# Design review: a minibinder for an XRE-family helix-turn-helix domain

The target is the XRE-family helix-turn-helix domain of a DNA-binding transcriptional regulator from Eubacteriales.

Target sequence: MTKPKWTLAELRKQHEPALTQRELAARLNIPASTIGMYEIGKRVPGLPNARAIARFFGVATDDIFFGPSAHRSQNKP

Starting design, an 89-residue minibinder: SKKEIEKAIEKAFKELMKKFEKANPDLFKEVEKLKASGDASDKEIDKLAEKLTNALMPLGDKEAPKIPKNVQEEVFDKALEKLLLMVLD

The site centres on a helical stretch of small and hydrophobic target residues: A32, S33, G36, M37 and I40. Around it lies a positively charged rim, with R12, K13 and R22 in helices and K42 and R43 in a loop. The binder meets this surface mainly with its third and fourth helices.

All structures and shifts in binding described here are computed from modelled interfaces, not measured. Each trial makes one change to the running best, which at first is the starting design.

## Trial 1: L to N at position 85

Binder L85, in helix 4, rests against the target's I40 and K42. With N in its place, the design is predicted to bind worse, and L stays. The modelled pose is too uncertain to assign new contacts, but a shorter, polar side chain probably covers I40 less well.

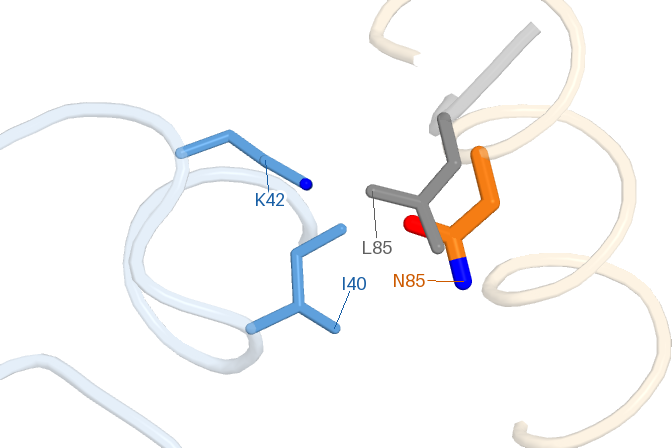
L to N at position 85 beside target I40 and K42, with the old side chain gray, the new one orange and target residues blue. Here and below, any dashes link polar atoms that lie close in one sampled model; the description keeps to bonds found in a majority of the models.

## Trial 2: D to L at position 89

The binder's last residue, D89, lies in a loop and forms a salt bridge with target K42. Changing it to L makes predicted affinity far lower, so D is retained. No reliable pose emerges. Leucine cannot pair with lysine's charge, and losing that pairing is a plausible cause.

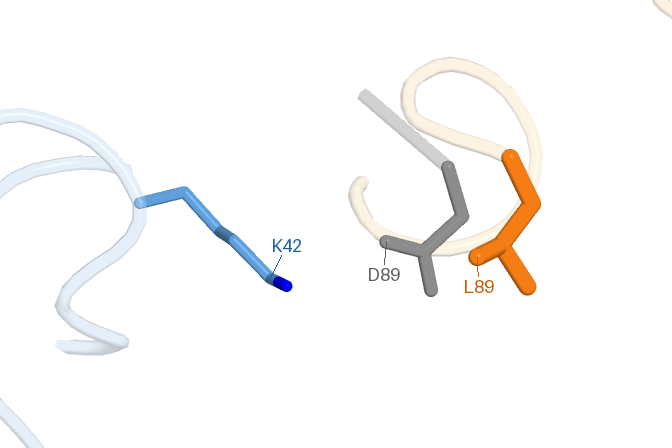
D to L at position 89, with target K42.

## Trial 3: L to Y at position 85

Here Y replaces the binder's L85, which lies against target I40 and K42. The design is predicted to bind far worse and is set aside. Its placement is uncertain, so contacts offer no explanation. Since both N and Y fall short, the position may need a hydrophobic side chain of about leucine's size.

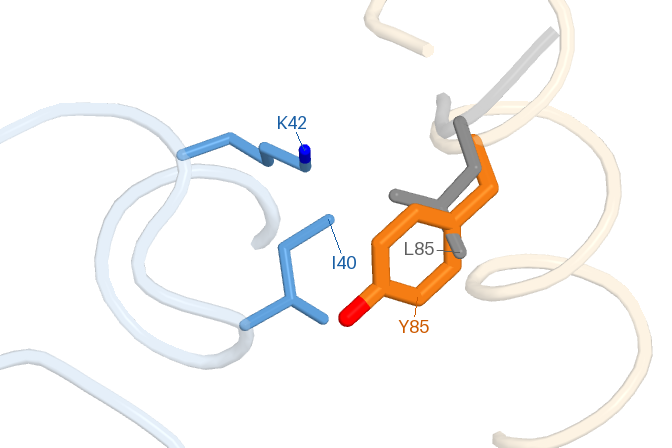
L to Y at position 85, with target I40 and K42.

## Trial 4: L to Q at position 80

Binder L80, in helix 4, only grazes target Q21, A32 and G36, and is changed to Q. Predicted affinity is higher, and this becomes the running best. Q80 brushes the same residues plus S33, which hardly explains the gain. A polar amide may suit this loosely packed spot better than a leucine with little to bury itself against.

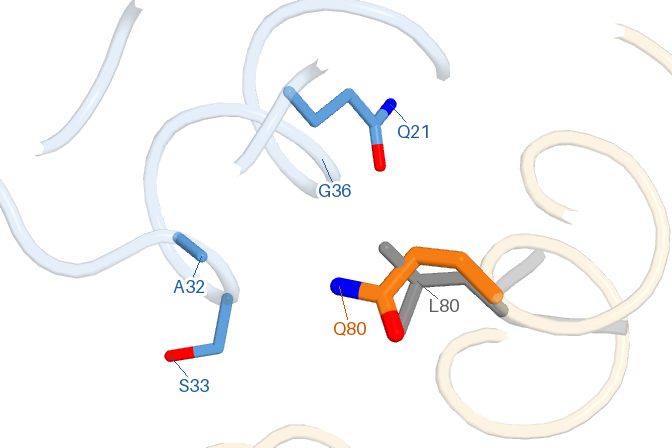
L to Q at position 80, with target Q21, A32, S33 and G36.

## Trial 5: E to M at position 73

In helix 4, binder E73 forms a salt bridge with target R12 and leans on K13. With M here, the design is predicted to bind better, and the change joins Q80 in the running best. M73 gives up the salt bridge, keeps K13 and reaches the target loop at A18, L19 and T20. The wider packing of this flexible, nonpolar side chain probably outweighs the lost charge pair.

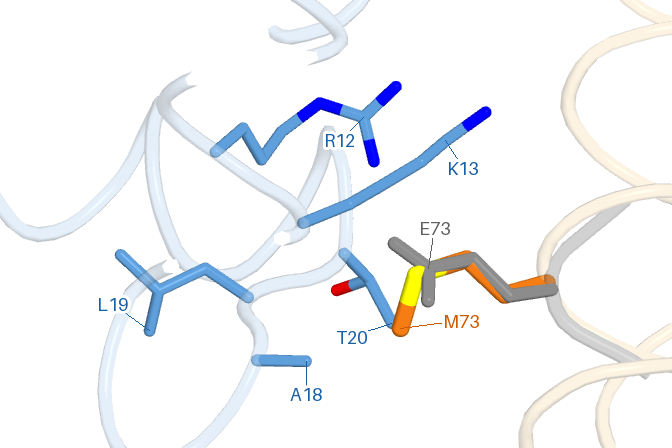
E to M at position 73, with target R12, K13, A18, L19 and T20.

## Trial 6: E to D at position 4

Binder E4, in helix 1, has no lasting contact with the target. Shortening it to D leaves predicted affinity about the same, and E stays. D4 makes no steady contact either, as might be expected of a conservative change away from the interface.

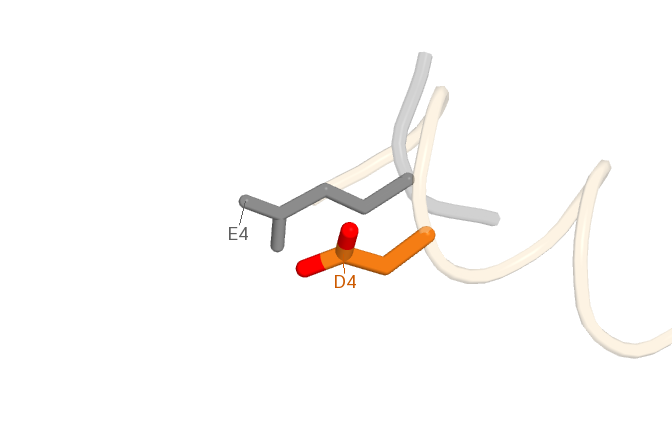
E to D at position 4, with no target residue near enough to draw.

## Trial 7: E to I at position 81

Binder E81, in helix 4, sits against target I40 and is replaced by I. The result is predicted to bind far worse and is dropped. I81 still touches I40, so the contacts do not account for the loss. The negative charge may matter near such a basic target, even without a salt bridge.

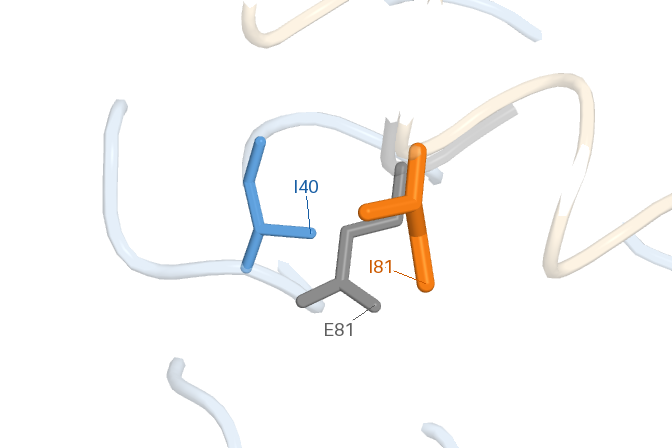
E to I at position 81, with target I40.

## Trial 8: E to D at position 50

In helix 3, binder E50 makes only glancing contact with target S33. Predicted affinity is essentially unchanged with D, so the running best keeps E. D50 forms a hydrogen bond to S33, which may do little more than replace bonds to water.

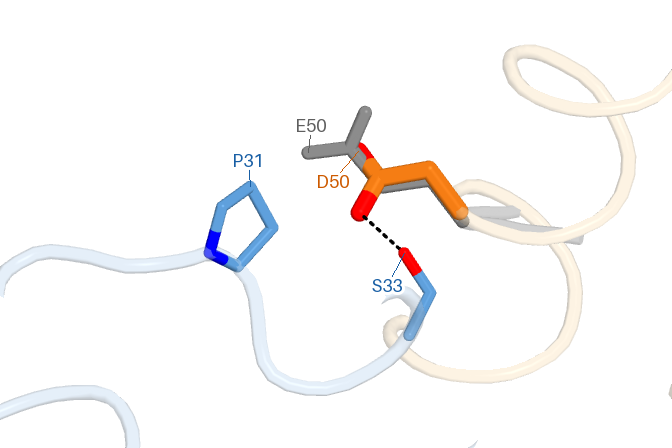
E to D at position 50, with target P31 and S33.

## Trial 9: L to K at position 84

Binder L84, in helix 4, nestles against target G36, M37 and I40 at the centre of the site. With K there, predicted affinity is far lower, and L stays. The complex cannot be modelled with confidence. The likely cost is that of burying a charge on a nonpolar patch.

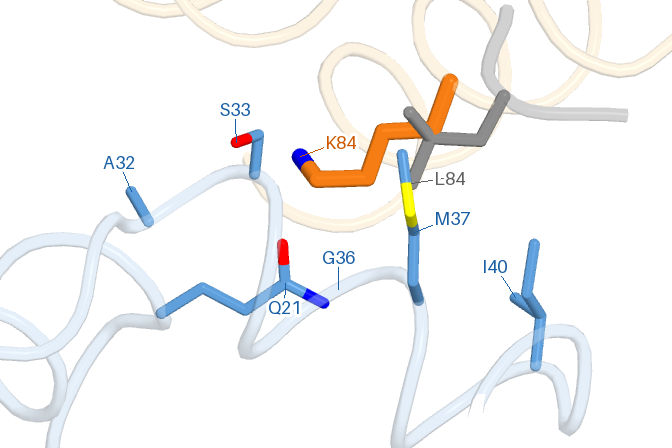
L to K at position 84, with target Q21, A32, S33, G36, M37 and I40.

## Trial 10: P to K at position 58

Binder P58 lies within helix 3 and has no steady target contact. The K variant is predicted to bind better and becomes the running best, carrying Q80 and M73 with it. K58 has no steady contact either, but neighbouring binder M57 now also meets target A32. Proline disrupts helical hydrogen bonding, so removing it may let the helix settle more favorably on the target.

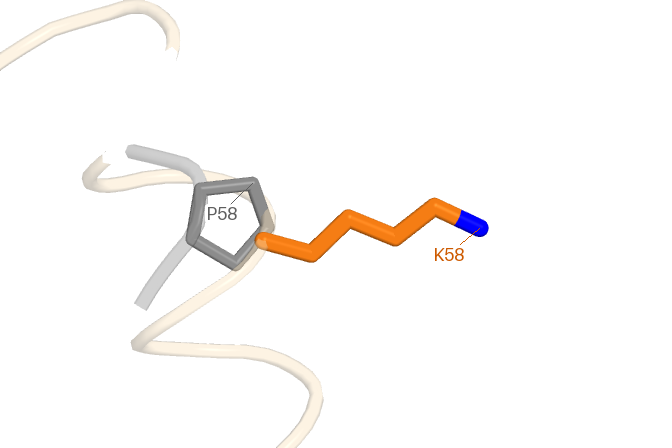
P to K at position 58, with no target residue near enough to draw.

## Trial 11: E to Q at position 74

Binder E74, in helix 4, pairs with the charge of target K13. Swapping in neutral Q gives about the same predicted affinity, and E remains. Q74 has no lasting target contact. The salt bridge seems dispensable, perhaps because binder D77 also engages K13.

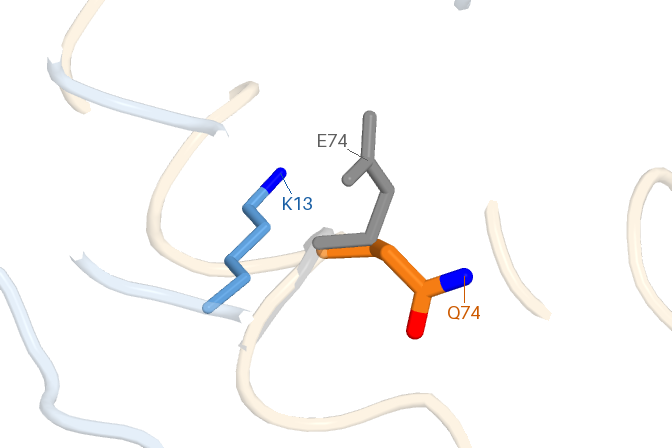
E to Q at position 74, with target K13.

## Trial 12: E to N at position 50

Binder E50, which skims target S33, now becomes N. The design is predicted to bind about as well as the running best and is not adopted. N50 lightly touches target P31 and S33. With E, D and N performing alike, charge here appears to matter little.

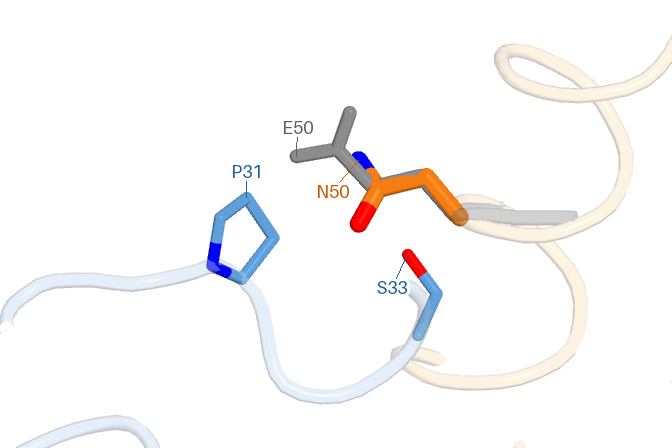
E to N at position 50, with target P31 and S33.

## Trial 13: D to W at position 77

Binder D77, in helix 4, forms salt bridges with target R12 and K13, while lying near the like charge of target E39. With W, the design is predicted to bind far worse, so D stays. W77 hydrogen-bonds to E39, but the salt bridges vanish and binder M73 loses its contact with K13. Lost charge pairing and added bulk probably outweigh any relief from repulsion.

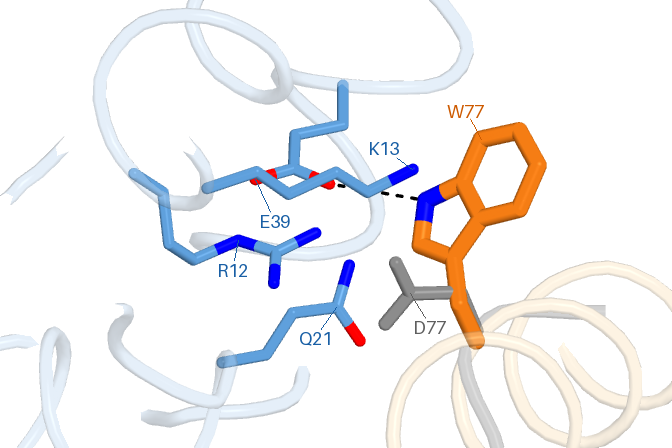
D to W at position 77, with target R12, K13, Q21 and E39.

## Trial 14: L to F at position 84

F takes the place of binder L84, which covers target G36, M37 and I40. Predicted affinity is much lower, and the change is discarded. F84 keeps those contacts and adds S33, but binder L85 comes away from target I40. Taken with the K variant, this suggests that the centre requires a particular shape as well as a nonpolar side chain.

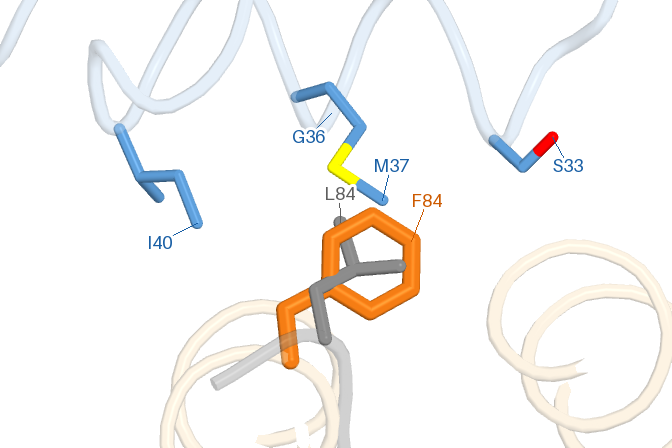
L to F at position 84, with target S33, G36, M37 and I40.

## Trial 15: E to L at position 81

Binder E81, resting on target I40, is changed to L. This design is predicted to bind far worse, and E is kept. L81 touches I40 while binder L85 loses it, and a new salt bridge from binder K69 to target E23 does not compensate. Leucine suits helices well, so the loss shared with isoleucine more likely reflects removal of the acid than a weakened helix.

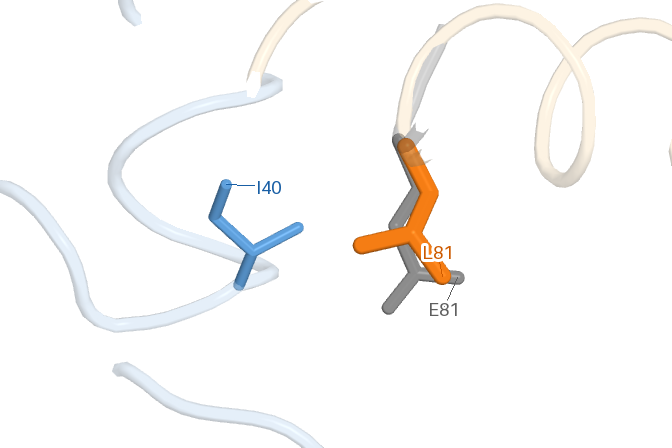
E to L at position 81, with target I40.

## Trial 16: Q to K at position 80

Binder Q80 lightly contacts target Q21, A32, S33 and G36. Predicted affinity is lower with K, so Q stays. K80 lies against Q21 and hydrogen-bonds both to it and to the backbone of A32. These added contacts do not explain the decline, which may come from bringing a positive charge into an already basic site.

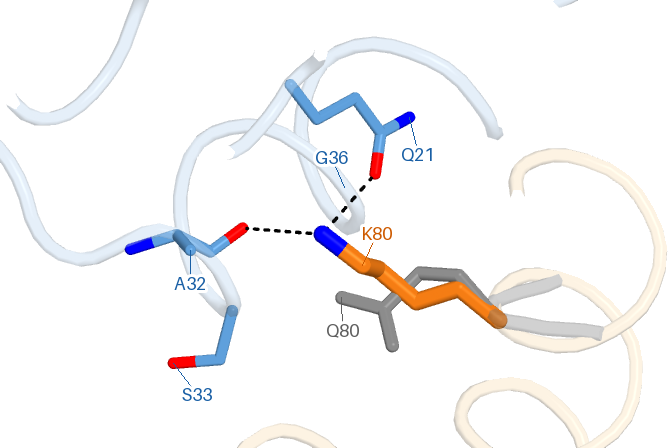
Q to K at position 80, with target Q21, A32, S33 and G36.

## Trial 17: Q to S at position 80

The smaller S replaces binder Q80 and its faint contacts with target Q21, A32, S33 and G36. Predicted affinity holds about level, and the running best keeps Q. S80 makes a hydrogen bond to Q21. Across L, Q, K and S, being polar and uncharged seems to count for more than length.

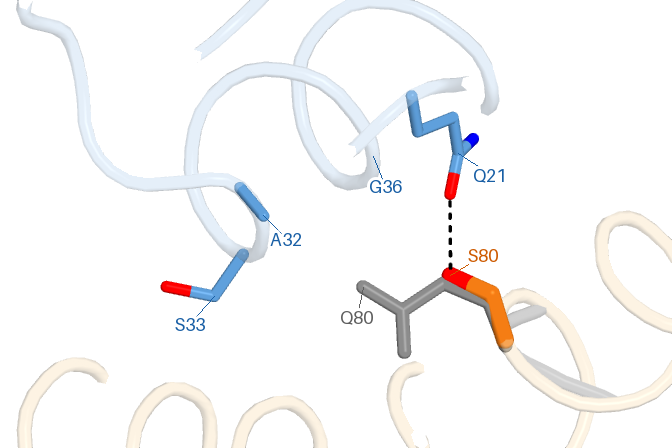
Q to S at position 80, with target Q21, A32, S33 and G36.

## Trial 18: D to M at position 77

Binder D77, the salt-bridge partner of target R12 and K13, becomes M. The variant is predicted to bind worse and is not carried forward. M77 rests on K13 and binder Q80 gains a hydrogen bond to the backbone of target A32, but the salt bridges go and binder M73 loses K13. The missing charge again seems responsible, with flexible M perhaps easier to accommodate than W.

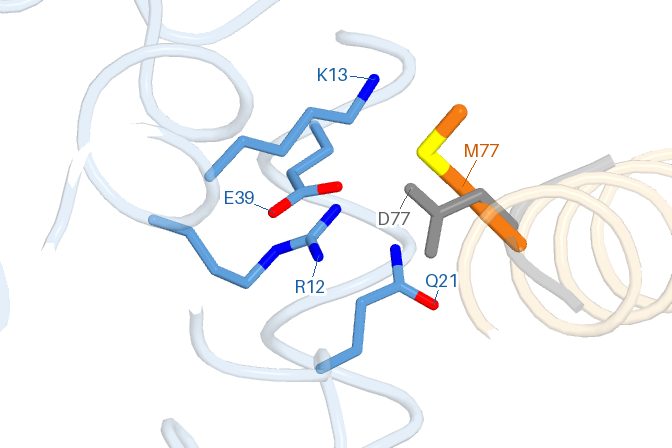
D to M at position 77, with target R12, K13, Q21 and E39.

## Trial 19: E to D at position 81

Binder E81, in contact with target I40, is shortened to D. There is little difference in predicted affinity, and E stays. D81 keeps I40 and adds a salt bridge with target R72, without evident benefit. That D is tolerated where I and L are not supports a preference for an acid.

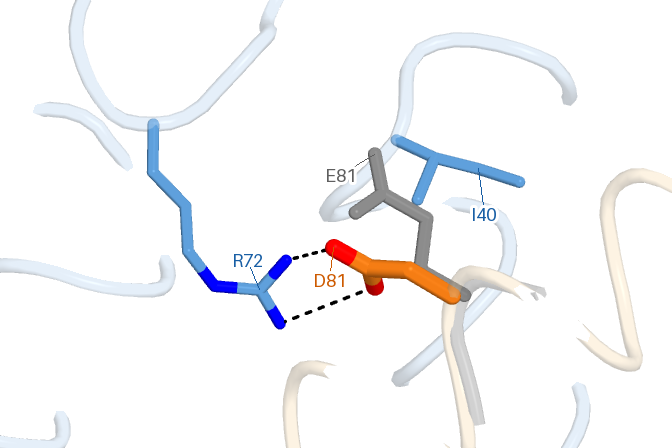
E to D at position 81, with target I40 and R72.

## The overall best design

The best design carries three changes: L to Q at position 80, E to M at position 73 and P to K at position 58. It is predicted to bind far better than the start, and its interface is modelled with confidence.

Final sequence: SKKEIEKAIEKAFKELMKKFEKANPDLFKEVEKLKASGDASDKEIDKLAEKLTNALMKLGDKEAPKIPKNVQMEVFDKAQEKLLLMVLD

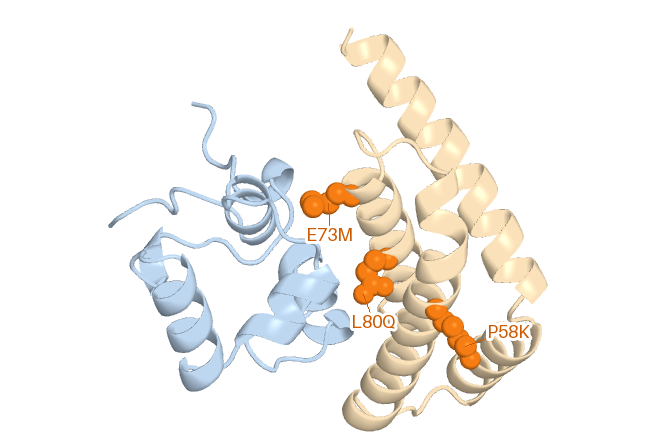
The whole final complex, with the target pale blue, the binder pale orange and side chains that differ from the start as orange spheres.

## What this target wants from a binder

At the centre, the predictions favor leucines at binder positions 84 and 85, covering the target's G36, M37 and I40 patch. Binder L88 extends this packing over target M37 and K42, though it is never varied.

Around the centre they favor acids: binder D77 for target R12 and K13, binder D89 for target K42, and E or D at position 81. In helix 3, binder D42 and D46 pair with target R43 and binder D61 with target R22, while binder T53 and M57 pack around target A32. These helix 3 contacts are also untested.

Elsewhere, the predictions favor M at position 73 to reach the target loop, a neutral polar residue at 80, and K over proline at 58. Positions 4, 50 and 74 tolerate the mild changes tried.

The changes to avoid, by these predictions, are aromatic or polar replacements at 84 and 85, hydrophobic replacements for the acids at 77, 81 and 89, and a positive charge at 80. An extra hydrogen bond or salt bridge is not by itself a sign of higher predicted affinity.